The target is a putative 3-methyladenine DNA glycosylase from Desulfitobacterium hafniense.

Target sequence: MKRLGREFYNRDSLIVARELLGKVLVHEIEGQKVSARIVETEAYRGIEDKAAHSYGGKRTPRVEVMYGGPGFSYVFIVYGMHYCFNVVTREEGNPQAVLIRAAEPREGSELMAQNRFKKSYHQLNKSQILGLTNGPGKLCRALSIDKSLNGEDLCGSKLYVAEESQESLSIVTAKRVGIDYAEEAKDYPWRFYLEDSQYVSVK

Starting nanobody sequence: QLQLVESGGGLVQAGGSMRLSCAASGSTDNYYSGWHRQAPGKQRELVAAIDDDETKYDDSVKGRFTISRDNTKNTVYLQMNSLKVEDTAVYYCARIYENAPGDNAYWGQGTQVTVSS

Modelled complex:
Amino acid sequence: MKRLGREFYNRDSLIVARELLGKVLVHEIEGQKVSARIVETEAYRGIEDKAAHSYGGKRTPRVEVMYGGPGFSYVFIVYGMHYCFNVVTREEGNPQAVLIRAAEPREGSELMAQNRFKKSYHQLNKSQILGLTNGPGKLCRALSIDKSLNGEDLCGSKLYVAEESQESLSIVTAKRVGIDYAEEAKDYPWRFYLEDSQYVSVK
Amino acid sequence: QLQLVESGGGLVQAGGSMRLSCAASGSTDNYYSGWHRQAPGKQRELVAAIDDDETKYDDSVKGRFTISRDNTKNTVYLQMNSLKVEDTAVYYCARIYENAPGDNAYWGQGTQVTVSS
Repeated sequence: MKRLGREFYNRDSLIVARELLGKVLVHEIEGQKVSARIVETEAYRGIEDKAAHSYGGKRTPRVEVMYGGPGFSYVFIVYGMHYCFNVVTREEGNPQAVLIRAAEPREGSELMAQNRFKKSYHQLNKSQILGLTNGPGKLCRALSIDKSLNGEDLCGSKLYVAEESQESLSIVTAKRVGIDYAEEAKDYPWRFYLEDSQYVSVK
Repeated sequence: QLQLVESGGGLVQAGGSMRLSCAASGSTDNYYSGWHRQAPGKQRELVAAIDDDETKYDDSVKGRFTISRDNTKNTVYLQMNSLKVEDTAVYYCARIYENAPGDNAYWGQGTQVTVSS
């Protein structure tokens, strides 16, 4: 599989969010590999976006990675319990990003089952199988993505996105999830997902 | 619109037990659930949180309080055992979206818990 280069990420977050669909997120862990096909993304468009962490030009130590170069990860924790994985987009100084919300398991499903449920994959019921990676916190736990991977170079070999042979994709455009506080930005159509995937977190 | 209703608060003697409930109206898919409390003159603080995978507790209540949920009733519970006077507070249930940075939550109206010596 061909890894995505810096030039892929150095584009508008809306373009990157749509084009990440169907690509495979890969985490290489000490000779093991866990990977999942991206099926749901959201664009966060920087200082003008009331839903974005960088809204209003905010530039705290937490948010600093978003202001860096494209193709780096931005990983943050929610409620002290779960991580969200984002890809930084646009040139240095422009804090746009794409949140990966859901994915379909590819390689390493046994490790994912152990990470999520402390069970063998074959012990999972249908709901648990879908629940391996059908939400942003779930996919991070399944793929062993935590704060130690914040600021990781996605053009490197540890954590990256790769192309997969793709048939035609049917993409749905929708409102972002969980941003009711963001006033008019809550209604912007900046969430994208594969229509035919059962792993999409919210349809 | 998501609405949260707490119940189960009241007066209890130190060493006693009490169970709080938080029923939600509307979908709670993609929310993390938690309980917070605010003692007189203090800031609201996290007490316990729960999701599909794990629970989290403030150190001051670990071993004494248990958070749980019943998804069929769309309800989250806080079982409080071995209550101390310092547990006296207004207890609020919360629902936080899975991608929010913690400041943006739906809150209940709160229920008073008073622990008498």

Every structure and outcome below is a computed prediction, unconfirmed by experiment.

Swapping in Asp53Gln/Glu98Val is predicted to make the nanobody a weaker binder. In the starting design, which is the initial baseline, Asp53 in CDR2 forms salt bridges with target Arg116 and Arg141, while Glu98 in CDR3 pairs with target Arg101 and rests against Pro136. With both carboxylates gone, the variant cannot be placed reliably on the target. Lost charge pairing is a plausible cause, although neither substitution can be blamed separately. Both are discarded.

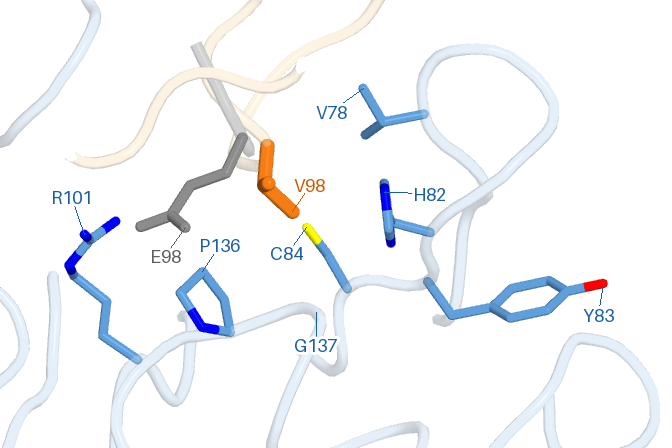
Binder Glu98Val near target Arg101 and Pro136, with the old side chain gray, the new one orange and target residues blue. The close-ups each come from a single predicted structure, whose polar contacts are dashed; the description keeps to bonds found in a majority of the models.

With Pro101Val, the predicted hold on the target is tighter. Proline at this CDR3 position contacts target His53, whereas valine also reaches Arg62 and Phe76. The branched hydrocarbon probably covers more of these rings and the arginine's long side chain. This variant becomes the baseline.

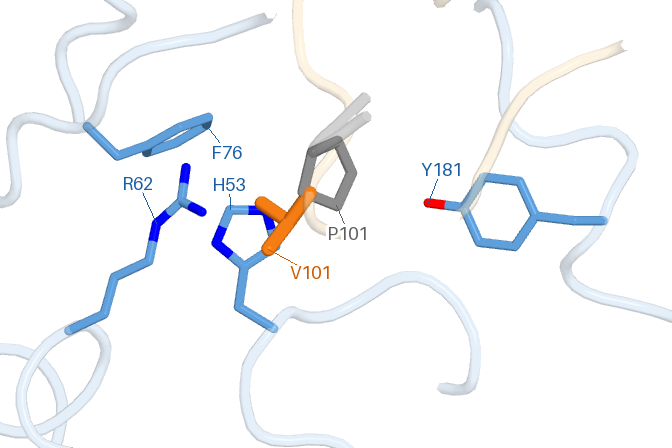
Binder Pro101Val beside target His53, Arg62 and Phe76.

The computed outcome of Ala100Tyr for target engagement is essentially no change. Alanine in CDR3 only grazes target Phe76 and Val78, and the much larger tyrosine does no more. Elsewhere, binder Ala49 gains packing against target Met81, but binder Val101 loses it against target Phe76. The ring seems to add bulk without useful contact, and Ala100 stays.

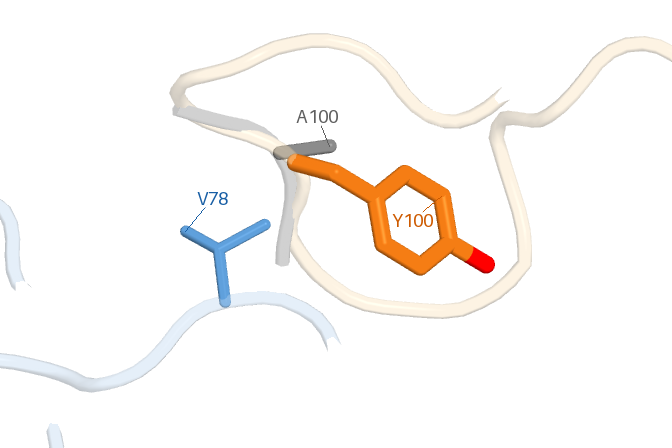
Binder Ala100Tyr beside target Val78.

Introducing Ser33Ala/Asp51Trp is expected to give a slightly stronger binder. Position 33 in CDR1 skims target Tyr79 with either side chain. In CDR2, tryptophan gives up the aspartate's hydrogen bond to target His82 but extends the packing from Met81 and His82 to Gly137 and Lys138. Binder Asp52 gains a salt bridge to target Arg116, while binder Asp53 loses its arginine partners. Such an exchange may explain why the benefit is small. Both substitutions enter the baseline.

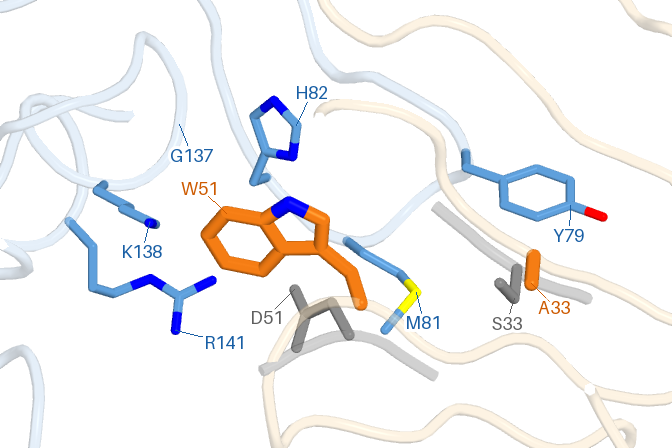
Binder Ser33Ala/Asp51Trp with target Tyr79, Met81, His82, Gly137 and Lys138.

After Trp51His, the modelled hold is neither tighter nor looser. The smaller ring retains only the contact with target His82, but binder Glu54 now lies against target Met81 and His82. This neighbor may compensate for the lost surface, suggesting that the large indole is dispensable. The baseline keeps Trp51.

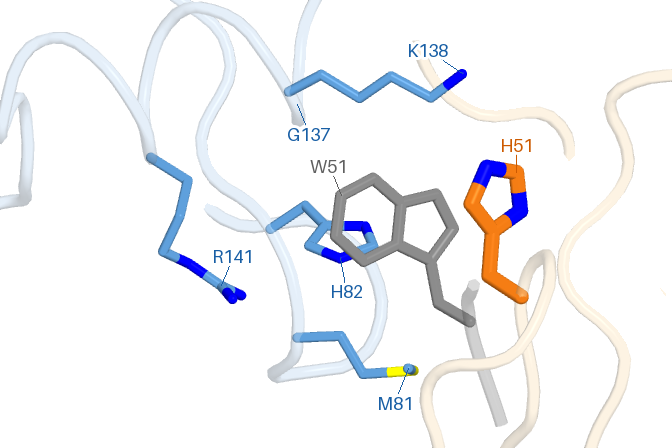
Binder Trp51His near target Met81, His82 and Lys138.

For Trp51Gln, the predicted result is about the same engagement. Glutamine, like histidine, packs only against target His82, and binder Glu54 joins it there. Target Arg116 exchanges binder Asp52 for Asp53 as its partner. Position 51 thus appears not to need a ring at all. The baseline is unchanged.

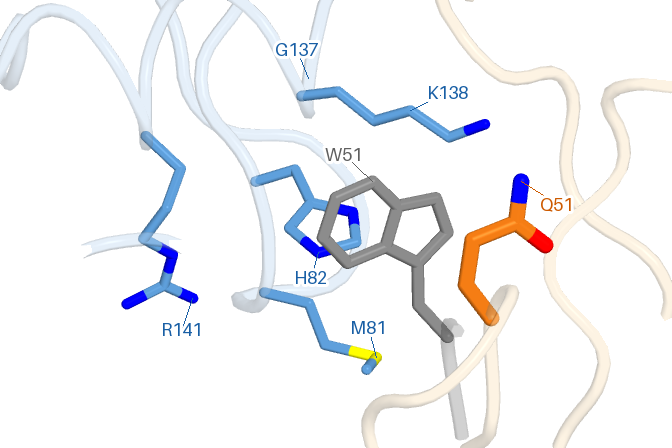
Binder Trp51Gln near target Met81, His82 and Gly137.

Swapping in Trp51Asp/Glu54Arg/Asn104Pro yields a stronger predicted binder. The restored Asp51 again hydrogen-bonds to target His82. In CDR2, Glu54 had a salt bridge with target Arg141; arginine instead packs against Met81 and Arg141 and hydrogen-bonds to the Met81 backbone, at the price of bringing like charges together. In CDR3, position 104 moves from target Tyr181 to Tyr79, an aromatic surface well suited to proline's ring. The new contacts may outweigh the repulsion, but their contributions cannot be separated. All three substitutions are carried forward.

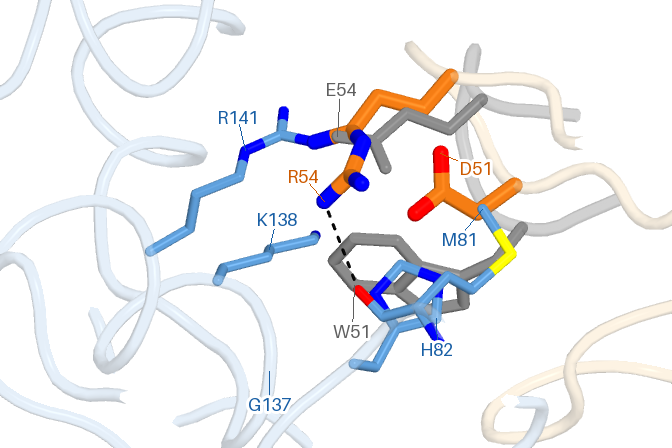
Binder Trp51Asp/Glu54Arg with target Met81, His82 and Arg141.

Tyr31Ser leaves the computed hold about where it was. The CDR1 tyrosine only brushes target Asp180, and serine finds no lasting partner, so there is apparently little to lose. Elsewhere, a salt bridge from binder Asp52 to target Lys138 appears as one from binder Asp53 to target Arg116 disappears. Tyr31 is retained.

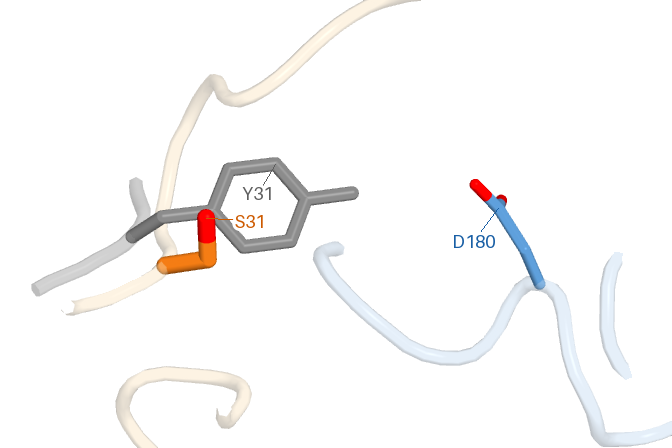
Binder Tyr31Ser near target Asp180.

The predicted outcome of Ile96His/Gly102Tyr is a loss of engagement. Both sites lie in CDR3. Histidine keeps isoleucine's contacts with target Val78 and Tyr79. Where glycine had no stable contact, tyrosine hydrogen-bonds to the target backbone from Ala51 to His53 and lies against His53 and Tyr181. However, the whole binder shifts, and its Tyr32 and Leu46 lose their packing on target Val78 and Tyr79, respectively. New local contacts may not repay a disturbed fit elsewhere, and the pair is dropped.

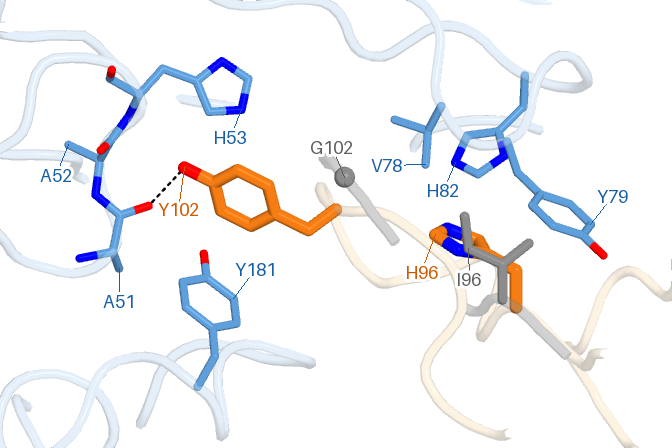
Binder Ile96His/Gly102Tyr near target His53, Val78, Tyr79 and Tyr181, with the old binder overlaid on the new pose.

Introducing Asn30Gly makes the nanobody a slightly stronger binder in the prediction. Removing this CDR1 side chain reduces packing against target Val177 to a glancing contact, while neighboring binder Tyr31 settles against target Gly178 and hydrogen-bonds to its backbone. Glycine's flexibility may allow that adjustment, although binder Tyr97 loses its contacts with target Asp180. Gly30 joins the baseline.

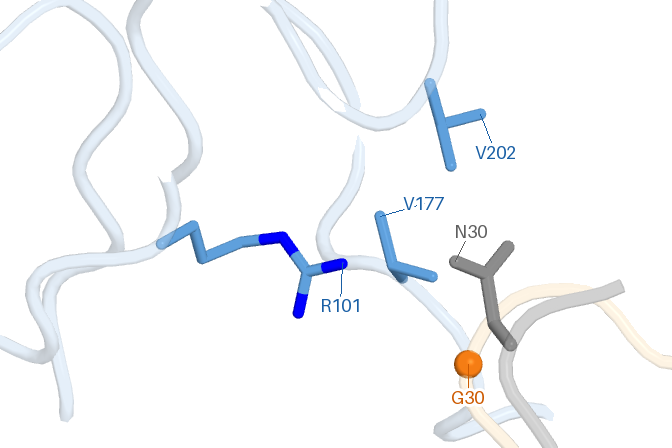
Binder Asn30Gly near target Arg101, Val177 and Val202.

With Tyr32Thr, the predicted hold is far looser. The CDR1 tyrosine lies against target Val78 and His82. Threonine instead touches target Tyr79 and hydrogen-bonds to His82, while binder Asp51 loses its own bond to that histidine. A short polar side chain probably cannot replace the broad aromatic surface, even when it finds a hydrogen bond. Tyr32 stays.

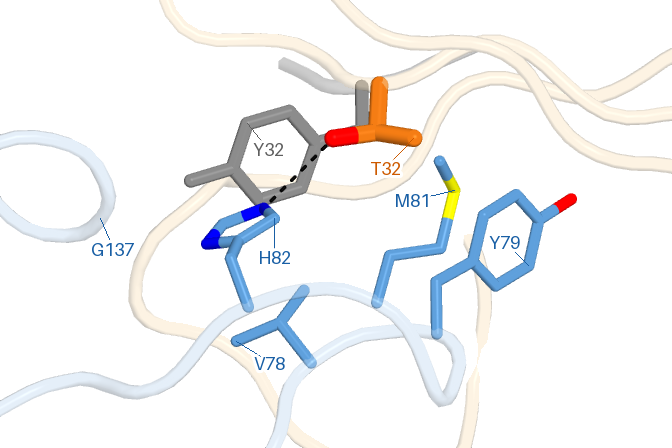
Binder Tyr32Thr among target Val78, Tyr79 and His82.

The outcome of Arg54Ile/Val101Pro is an improvement in modelled engagement. Isoleucine removes the positive charge beside target Arg141 and adds Met81 and Arg116 to the existing packing against His82 and Arg141. Proline at 101 keeps target Arg62 and Phe76 but loses His53. Relief of repulsion and wider nonpolar contact at 54 offer a reasonable explanation, though this variant alone does not isolate them. The pair is adopted.

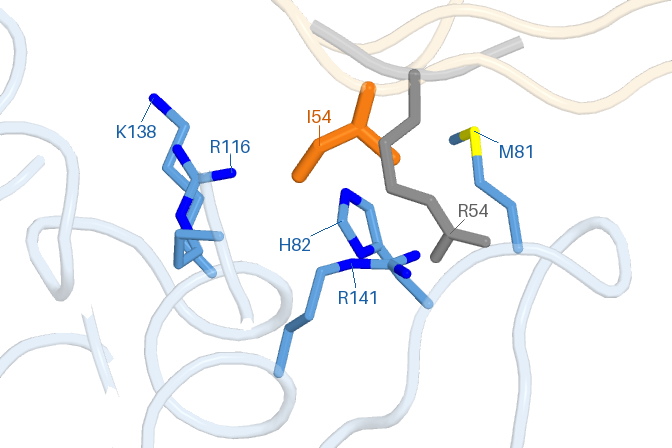
Binder Arg54Ile among target Met81, His82, Arg116 and Arg141.

Swapping in Lys56Phe/Ala94Val/Ala100Val is expected to leave a far weaker binder. In the baseline, Lys56 in CDR2 runs along target Gly80 and Met81 and hydrogen-bonds to the Gly80 backbone. The CDR3 alanines make only light contact, Ala94 with target Tyr79 and Ala100 with target His53, Phe76 and Val78. The variant has no dependable bound arrangement, so contacts cannot show whether the lost bond or the added bulk matters more. None of the three is kept.

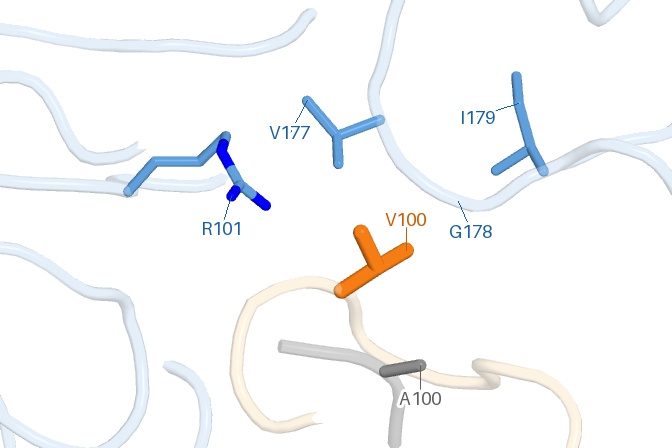
Binder Ala100Val with target Arg101, Val177, Gly178 and Ile179, the old binder superimposed on the new pose.

Pro104Gln loosens the computed hold. Proline sits against target Tyr79, whereas glutamine merely skims Tyr79 and Tyr181. Binder His36, in the framework, also loses its hydrogen bond to target Tyr79, and binder Ala49 loses contact with the same residue. The rigid proline may help organize the pocket around this tyrosine, and it remains in the baseline.

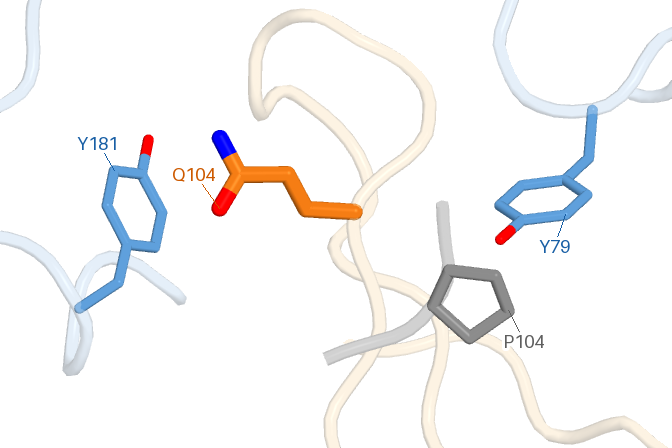
Binder Pro104Gln near target Tyr79 and Tyr181.

For Ala33Met/Lys56Leu, the predicted result is a large loss of engagement. Methionine loses even alanine's faint contact with target Tyr79. Leucine preserves the packing against target Gly80 and Met81, but its side chain cannot donate lysine's hydrogen bond. Binder Tyr32 and Ala49 also lose contact with target Met81. Either the missing amine or poorly accommodated bulk at 33 could be responsible, and both substitutions are rejected.

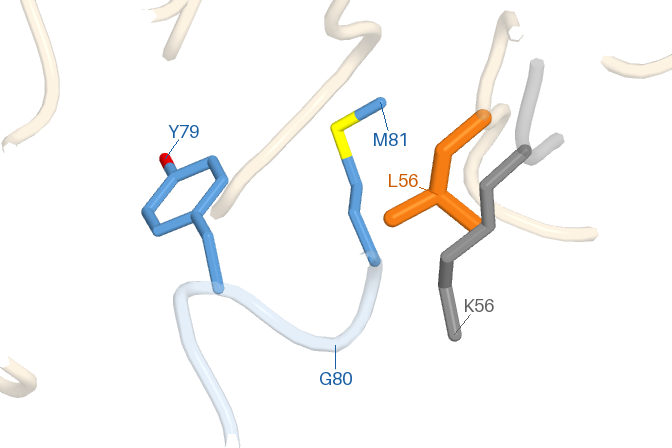
Binder Lys56Leu beside target Tyr79, Gly80 and Met81.

Introducing Gly34Trp/Glu98Gln gives a far weaker predicted binder. Gly34 in CDR1 lies just within reach of target Tyr79, where tryptophan may be too large. Glutamine keeps roughly the shape of Glu98 but lacks the charge for its salt bridge with target Arg101. No reliable placement emerges, so both explanations remain inferences. The baseline stands.

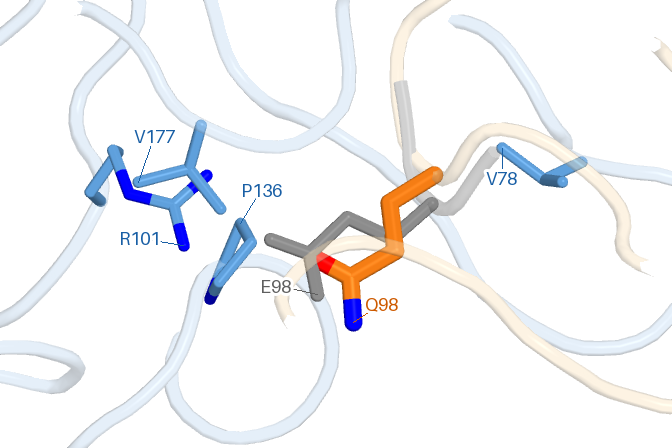
Binder Glu98Gln near target Arg101 and Pro136.

With Pro101Val on the present baseline, the predicted hold is slightly tighter. Valine recovers target His53 while keeping Arg62 and Phe76, and binder Tyr97 gains contact with target Ile179. Valine has now outperformed proline in two backgrounds, which suggests that Ile54 drove the benefit of Arg54Ile/Val101Pro. The substitution is kept.

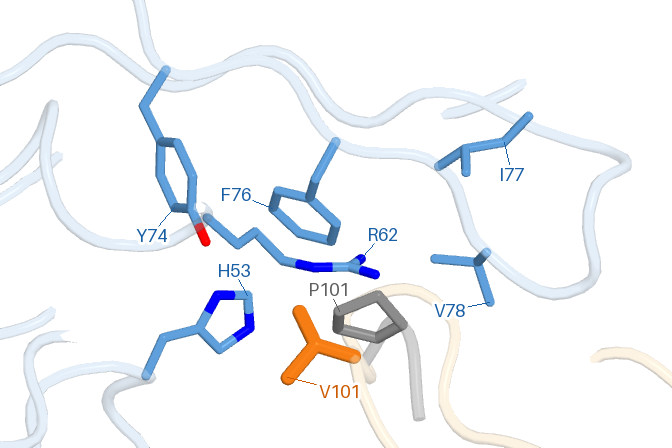
Binder Pro101Val among target His53, Arg62, Tyr74 and Phe76.

This variant is the best overall and is predicted to bind far better than the starting nanobody, with a confidently modelled interface. Its net substitutions are Asn30Gly/Ser33Ala/Glu54Ile/Pro101Val/Asn104Pro.

Final sequence: QLQLVESGGGLVQAGGSMRLSCAASGSTDGYYAGWHRQAPGKQRELVAAIDDDITKYDDSVKGRFTISRDNTKNTVYLQMNSLKVEDTAVYYCARIYENAVGDPAYWGQGTQVTVSS

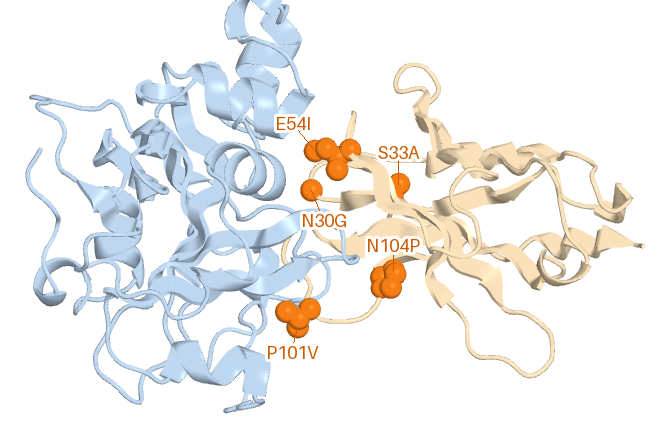
The final complex, with the target pale blue, the binder pale orange and side chains that differ from the start as orange spheres.

The predictions favor a binder that encloses the target segment from Val78 to His82. Binder His36, Leu46, Ala49, Ile96 and Pro104 surround target Tyr79 with a hydrogen bond and largely nonpolar packing. Alongside them, the binder does best with an aromatic ring at 32, a branched hydrophobic side chain at 54 and, on less direct evidence, lysine at 56. Position 51 tolerates several chemistries, all of which touch target His82.

Around this center, the favored design offers acidic side chains to basic ones: binder Asp52, Asp53 and Glu98 pair with target Lys138, Arg116 and Arg101, respectively. Valine at binder position 101 suits the target patch of His53, Arg62 and Phe76, binder Tyr97 covers the target loop from Gly178 to Tyr181, and glycine at binder position 30 helps slightly.

The predictions argue most directly against replacing binder Tyr32 with threonine or Pro104 with glutamine. Combined substitutions also caution against neutralizing Glu98, removing Lys56, or enlarging the small binder residues at 33, 34 and 94 near target Tyr79. Extra contacts appear to be of little value when they displace the binder from the central segment.